How can a binder cover exposed hydrophobic side chains while also satisfying the polar groups around them? That is the problem posed by this site on a BFN domain-containing protein from Verrucomicrobiota, where strands, loops and a helix present aromatic rings and methionines beside serines and acidic residues.

Target sequence: MSKPVEQIFVRAIIPTSAGVAVFVGNVEKVFVIYVDPSVGSAINMFLNGTAKERPLTHDLMALILASLGAKVDRVVINDLKSGTYFGRLILTAENELQQRKIIELDARPSDCIALACQQKAPIYVSREVWDEVEDMSDVLASMQQQQQEQSGDDEEED

Starting nanobody: QVQLQESGGGLVQPGGSLRLSCAASGSISNFAFIGWYRQVPGKERELVATIYSGDKTSFADSARGRFTISRGNAKNTVYLQMNNLKPEDTAVYYCWSFRADYPGSSTWGQGTQVTVSS

Backbone model:
């Protein structure tokens, strides 16, 4: 029996002429979601732990959630229709009576991924989307090996 | 709908060279990744080389050091230069692209046969 979701991780962020390609997946498969350059930059900063002097938009979102007693529990890439991915942002909130509430929001996959990376929340993909997406693991592996070679060459030349 | 057409395959002796060409029917500025795969009958397609992020290139281990990949100027063409060919390079070579404006979608050419044999 197949699981209803797969847990995935951001594996690479590659700028392209048409947008930023975000490689997401696990050891079994990796696929690509295109995001706006500004959100791609935010994801990259959150993954690298880059220090920030001012909140970015996603930092402001996190502050708003925290001020309301809410946090990102998980995100799900839950649909792919006509070449467009859809995301679901799942929040938990606790009121002053200690009653827990689960809030599910439709959101762009890019924002879901950014918030998940920022708050170290798990990212999932639905089984339907996972089974439909093309595996890009070989492309990722070749790029990672090329980056290792360039880093060594840069040490020698520069 | 972009179409890819390969050319330049053929029979070559070990140690020889071939240059494969791939022509795209539309603008390749929409391609995030474009390159080459190959397939030996009965096996899965395997990556050979990719151009991405403008002019950056990457190669599978089997191709590194022997093959180069380059882009034609405004002709929507990609080339694979294969040098020092070995019998294990015998395969059908497919031009491949991954579109930036249609996420999760690959486009494949029809393939061109490369045979390395004495």
């Amino acid at each position: 029996m197949s699981k209803p979701v797969e847990q995935i991780f951001v594996r690479a962020i590659i700028p392209t002429s048409a947008g930023v390609a975000v490689f997401v997946g696990n050891v079994e498969k990796v696929f690509v979601i295109y995001v706006d350059p500004s959100v791609g930059s935010a994801i990259n900063m959150f993954l690298n732990g880059t220090a920030k002097e001012r909140p970015l938009t996603h930092d402001l979102m996190a502050l708003i959630l925290a001020s309301l007693g809410a946090k990102v529990d998980r995100v799900v890439i839950n649909d792919l229709k006509s070449g467009t991915y859809f995301g679901r942002l799942i929040l938990t909130a606790e009121n002053e009576l200690q009653q827990r509430k689960i809030i599910e929001l439709d959101a762009r996959p890019s924002d879901c991924i950014a918030l998940a990376c920022q708050q170290k929340a798990p990212i999932y993909v639905s089984r339907e989307v996972w089974d439909e997406v093309e595996d890009m693991s070989d492309v990722l592996a070749s790029m990672q090996q090329q980056q290792q070679e360039q880093s060594g060459d840069d040490e020698e030349e520069d | 709908q972009v179409q890819l057409q390969e050319s330049g395959g053929g029979l070559v002796q070990p140690g020889g060279s071939l240059r494969l060409s791939c022509a795209a029917s539309g603008s390749i500025s929409n391609f995030a990744f474009i390159g080459w795969y190959r397939q030996v009958p009965g096996k899965e397609r395997e990556l050979v080389a990719t151009i991405y992020s403008g002019d950056k290139t990457s190669f599978a281990d089997s191709a590194r050091g022997r093959f180069t990949i380059s882009r034609g100027n405004a002709k929507n063409t990609v080339y694979l230069q294969m040098n020092n060919l070995k019998p294990e390079d015998t395969a059908v070579y497919y031009c491949w692209s991954f579109r930036a404006d249609y996420p999760g979608s690959s486009t494949w050419g029809q393939g061109t046969q490369v045979t390395v044999s004495s």

Nothing here is measured: all structures and effects on binding are computed predictions. Each variant is compared with the parent, the best design so far. Residues are numbered sequentially along each chain, not by an antibody scheme, and belong to the binder unless marked as the target's.

## Variant 1

Phe33 in CDR1 rests against target Ala21, Phe23, Met136 and Val139, and Tyr52 in CDR2 against target Ile14 and Met143. Does F33W+Y52A help or hurt?

Result: It hurts predicted binding greatly. No reliable bound arrangement emerges. Tryptophan may crowd the site while alanine gives up packing, but their effects cannot be separated.

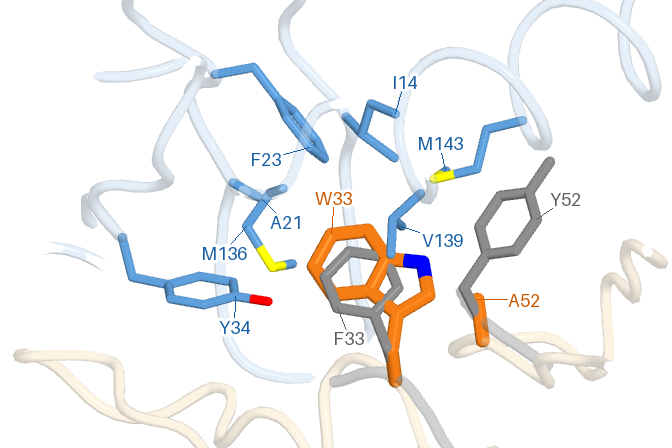
F33W+Y52A near target Ile14, Phe23 and Met143, with old side chains gray, new ones orange and target residues blue. Here and below, any dashes link polar atoms that lie close in one sampled model; the discussion ignores those that don't recur across predictions.

## Variant 2

Phe33 sits on the hydrophobic patch around target Phe23, and Ser53 in CDR2 hydrogen-bonds to the backbone of target Pro15. Is F33Y+S53P favourable or unfavourable?

Result: Strongly unfavourable, by prediction. The binder's placement becomes uncertain. Tyrosine may bury an unpartnered hydroxyl, while proline removes a hydroxyl that has a partner.

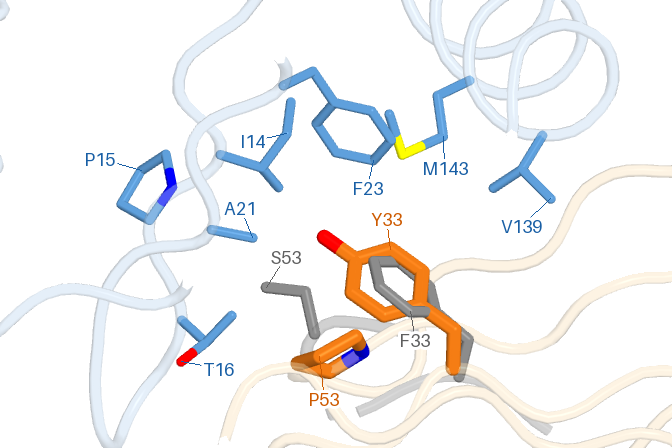
F33Y+S53P near target Pro15, Ala21 and Phe23.

## Variant 3

Phe33 spans the target's strands and helix, whereas Tyr102 in CDR3 only grazes target Gly83. Which tag fits F33M+Y102H: better, worse or tie?

Result: Worse, by a wide computed margin. Met33 touches target Phe23 and Met143 but loses the ring's other contacts, and Ser29 loses its hydrogen bond to target Ser17. His102 remains peripheral, so the missing phenyl ring is the likelier cause.

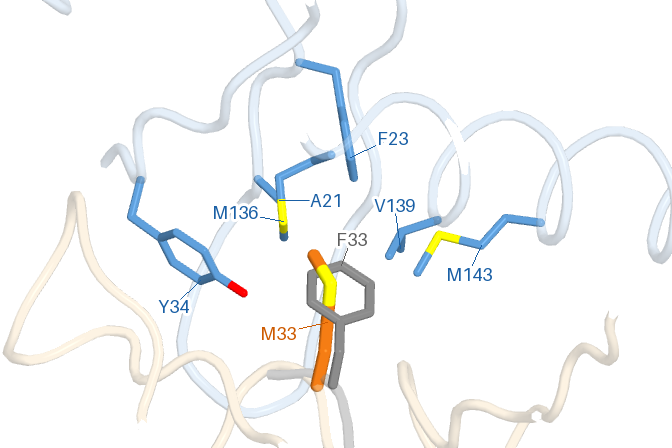
F33M among target Ala21, Phe23, Met136 and Met143.

## Variant 4

Phe33 has nonpolar partners, and Ala100 in CDR3 lies against target Ala18 and Tyr34. Is F33D+A100I worth pursuing?

Result: No, it is expected to bind far worse. The model finds no dependable complex. Burying aspartate's charge is probably costly, and isoleucine may add crowding.

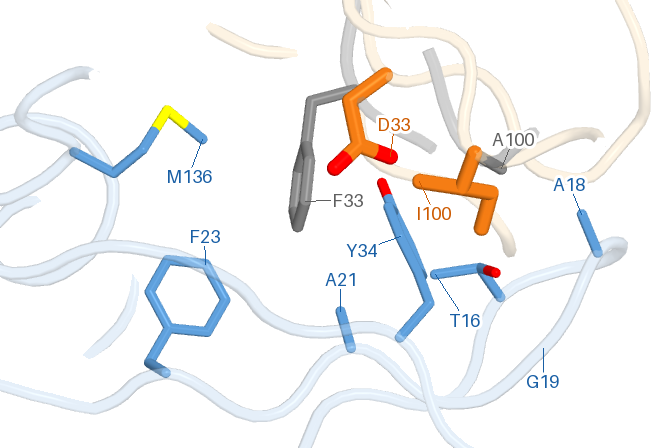
F33D+A100I laid onto the parent's pose, near target Ala18, Phe23 and Tyr34.

## Variant 5

Asn30 in CDR1 has no lasting contact with the target, and Tyr102 brushes target Gly83. Any binding penalty from N30S+Y102R?

Result: None; it is a predicted bonus, and this variant becomes the parent. Ser30 lightly touches target Ser17 and Ala18, Arg102 finds no consistent partner, and framework Arg64 loses its hydrogen bond to target Gln145. These contacts do not explain the gain.

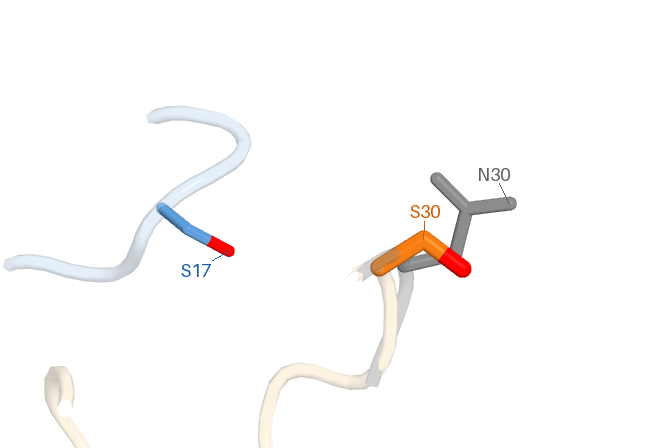
N30S beside target Ser17.

## Variant 6

Ser29 in CDR1 makes a backbone hydrogen bond to target Ser17, and Pro103 in CDR3 leans on target Leu80 and Gly83. If we make S29D+P103A, do we lose affinity?

Result: No, modelled affinity rises, and both substitutions carry forward. Asp29 keeps the backbone bond. Ala103 contacts target Gly83 and Tyr85 and forms a main-chain hydrogen bond with that glycine. Alanine has the backbone NH that proline lacks, a plausible explanation, although neither substitution is tested alone.

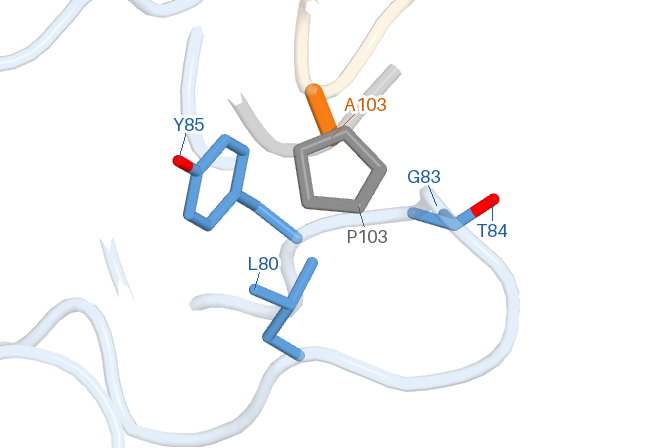
P103A near target Leu80, Gly83 and Tyr85.

## Variant 7

In CDR3, Phe98 contacts target Val32, Tyr34 and Met136, while Ser105 just reaches target Glu134. Does F98Y+S105A help or hurt?

Result: Neither; predicted binding is about the same, so the parent stays. Tyr98 retains target Val32 and Met136, and Ala105 remains marginal. Keeping the ring apparently preserves enough packing.

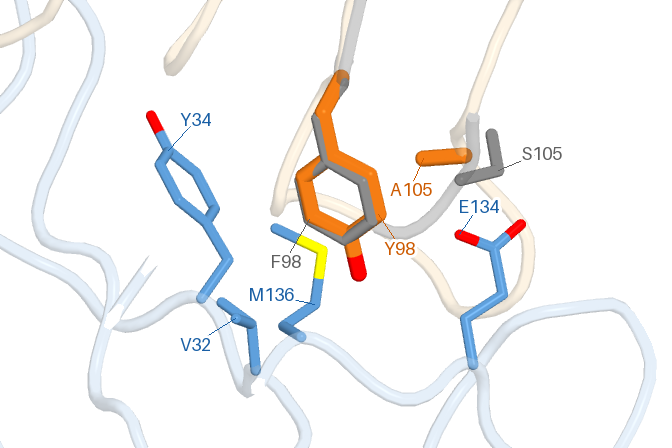
F98Y+S105A near target Val32, Tyr34, Glu134 and Met136.

## Variant 8

Ser58 in CDR2 hydrogen-bonds to target Ser142 and nestles against target Met143. Trp96 in CDR3 covers target Met136 and Val139. Is S58M+W96H favourable or unfavourable?

Result: Very unfavourable in the prediction. No trustworthy binding geometry remains. Methionine cannot replace serine's hydroxyl, and histidine offers less nonpolar surface than tryptophan, so either could contribute.

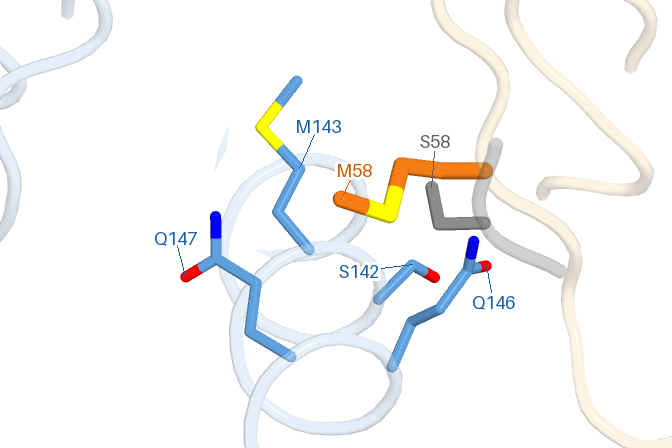
S58M beside target Ser142, Met143 and Gln146.

## Variant 9

Tyr52 and Ser58 both touch target Met143, with Ser58 also bonding to target Ser142. Is Y52L+S58N better, worse or a tie?

Result: Much worse, as computed. Yet Leu52 and Asn58 preserve those contacts. Framework Asp61 now lies near target Glu149, suggesting charge repulsion, but the contacts do not clearly account for so large a loss.

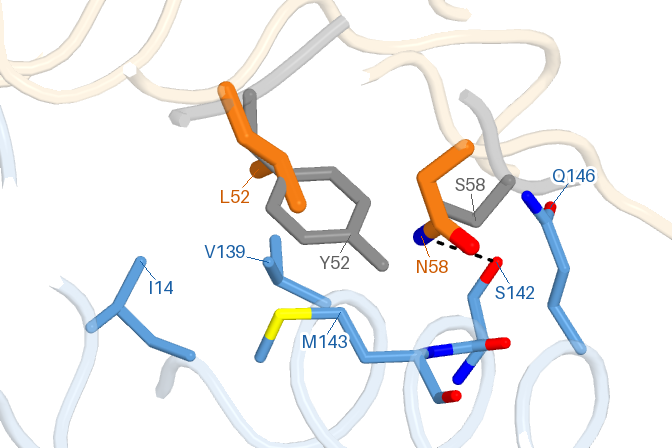
Y52L+S58N near target Ile14, Ser142 and Met143.

## Variant 10

In this parent, Phe33 meets target Ile14, Phe23, Met136 and Val139, while Ser53 skims target Ile14 and Pro15. Is F33L+S53T worth pursuing?

Result: No, it is predicted to bind worse. Leu33 packs only against target Met143, while Thr53 hydrogen-bonds to the backbone of target Pro15 and Ser17. The added polar contacts seem unable to repay the lost aromatic packing.

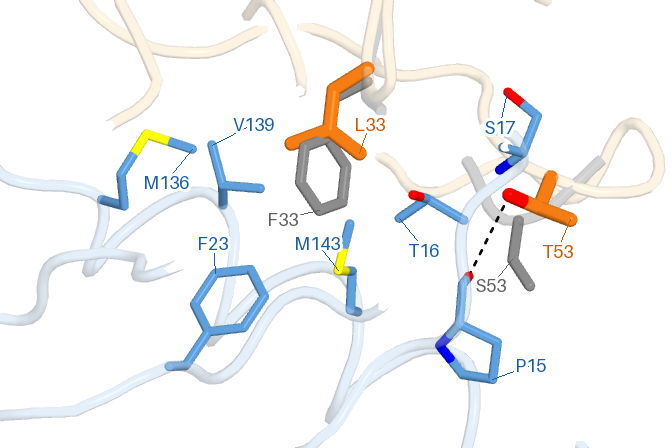
F33L+S53T near target Pro15, Ser17, Phe23 and Met143.

## Variant 11

Trp96 lies over target Met136 and Val139. Arg102, in the current parent, touches target Thr84 and shares a backbone hydrogen bond with target Tyr34. Any binding penalty from W96V+R102L?

Result: Yes, a heavy predicted penalty. The binder cannot be placed reliably. Leucine could in principle keep a backbone bond, so suspicion falls more on losing the large indole ring.

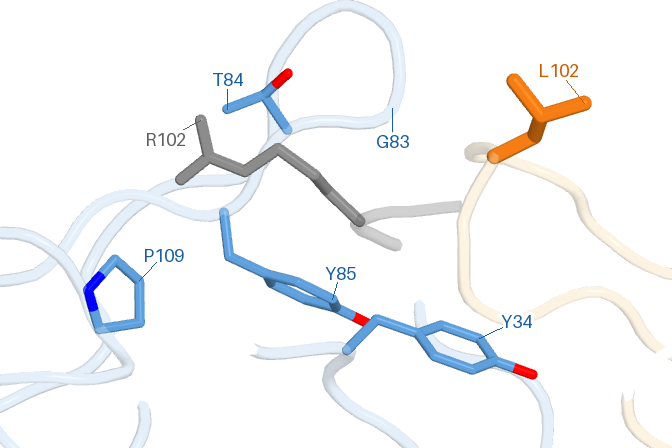
R102L laid onto the parent's pose, near target Tyr34 and Thr84.

## Variant 12

Ser30 makes glancing contact with target Ser17, and Ser58 sits against target Ser142 and Met143. If we make S30H+S58W, do we lose affinity?

Result: Yes, computed affinity falls sharply. His30 stays at the fringe. Trp58 touches target Ser142 without the hydrogen bond and loses target Met143, suggesting a poor fit against the helix.

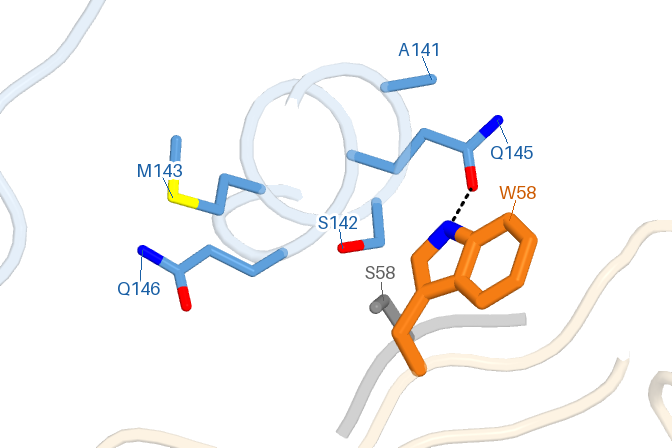
S58W beside target Ser142, Met143 and Gln146.

## Variant 13

Ala32 in CDR1 tucks against target Thr16 and Tyr34, and Ser58 bonds to target Ser142. Does A32Y+S58L help or hurt?

Result: It hurts modelled binding. Leu58 extends its packing to target Val139 and Gln146, and the backbones of Thr57 and Phe59 bond to that glutamine. However, Tyr32 has no stable contact, and the hydrogen bonds to target Ser17 and Ser142 disappear. Tyrosine may be too large to let CDR1 settle.

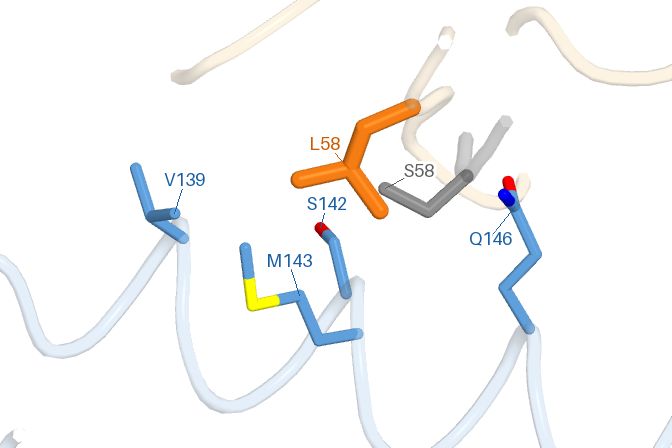
S58L near target Val139, Ser142, Met143 and Gln146.

## Variant 14

Ser53 lightly contacts target Ile14 and Pro15, while Phe98 presses on target Val32, Tyr34 and Met136. Is S53T+F98G favourable or unfavourable?

Result: Highly unfavourable for predicted binding. Thr53 bonds to the backbone of target Pro15, but Gly98 scarcely reaches target Tyr34, and Ser58 loses target Met143. Removing the ring probably leaves a gap and loosens CDR3.

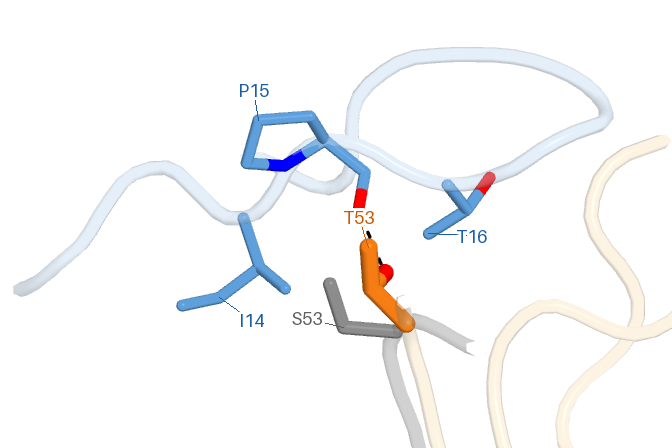
S53T beside target Ile14, Pro15 and Thr16.

## Variant 15

Phe98 adjoins target Val32, Tyr34 and Met136, and neighbouring Arg99 only brushes that tyrosine. Which tag fits F98H+R99S: better, worse or tie?

Result: Better, by prediction, making this the new parent. His98 still packs against target Tyr34 and Met136 and adds a hydrogen bond to the tyrosine, while Ser99 stays marginal. A ring that both packs and bonds may explain the gain, though R99S could contribute.

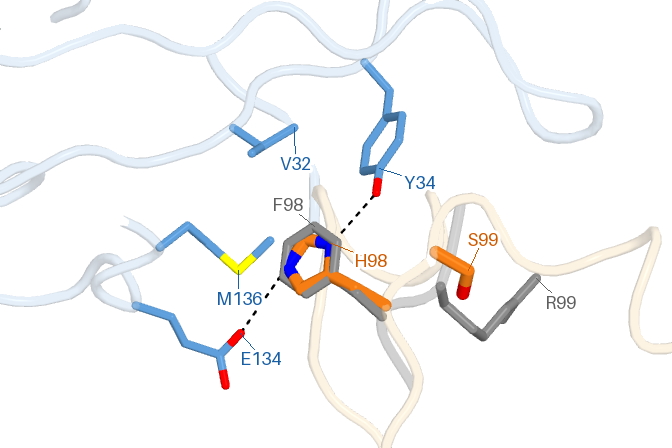
F98H+R99S near target Val32, Tyr34 and Met136.

## Variant 16

Ala100 rests on target Tyr34, and Ser105 grazes target Glu134. Is A100P+S105R worth pursuing?

Result: Not for binding, which is expected to be about unchanged, so the parent stays. Pro100 contacts target Ala18 and Tyr34, and Arg105 lies against target Glu134 without a salt bridge. These extra contacts apparently add little.

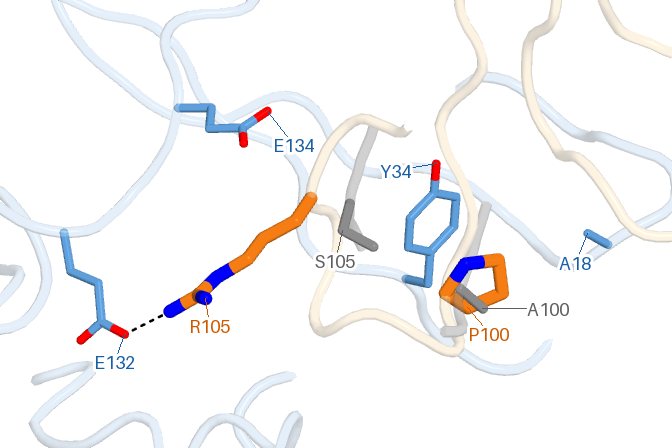
A100P+S105R near target Ala18, Tyr34 and Glu134.

## What the predictions favour

The best design is variant 15, carrying S29D+N30S+F98H+R99S+Y102R+P103A. Its interface is modelled with confidence, and it is predicted to bind far better than the starting nanobody.

Final sequence: QVQLQESGGGLVQPGGSLRLSCAASGSIDSFAFIGWYRQVPGKERELVATIYSGDKTSFADSARGRFTISRGNAKNTVYLQMNNLKPEDTAVYYCWSHSADRAGSSTWGQGTQVTVSS

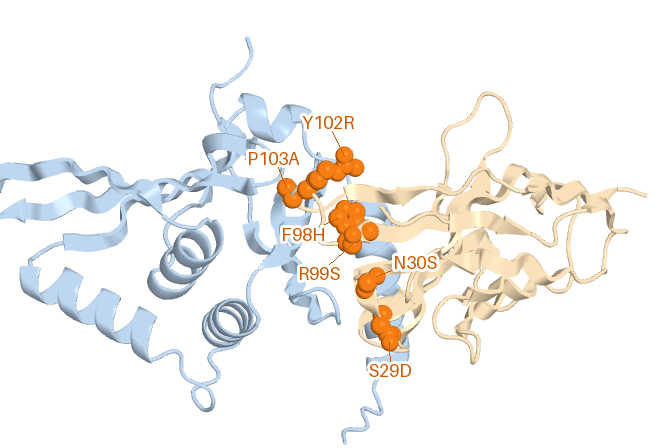
The whole final complex, with the target pale blue, the binder pale orange and side chains that differ from the start as orange spheres.

The predictions favour an aromatic core: Phe33 on target Ala21, Phe23, Val139 and Met143, Trp96 on target Met136 and Val139, and Tyr52 on target Ile14 and Met143. Position 98 appears to need a ring, with histidine also offering a hydrogen bond to target Tyr34.

Around that core, they favour small residues: Ala32 against target Thr16 and Tyr34, Ser53 bonding to target Pro15, Ser58 to target Ser142, and Ala103 pairing its backbone with target Gly83. Asp29 and Ser106 bond to target Ser17 and Glu134, respectively. From the framework, Leu47 packs against the helix and Arg64 forms a salt bridge with target Glu149.

They argue against replacing Phe33, shrinking Tyr52 or Trp96, stripping the ring from position 98, and enlarging Ala32 or Ser58. Because every variant pairs two substitutions, these preferences for individual positions remain inferences.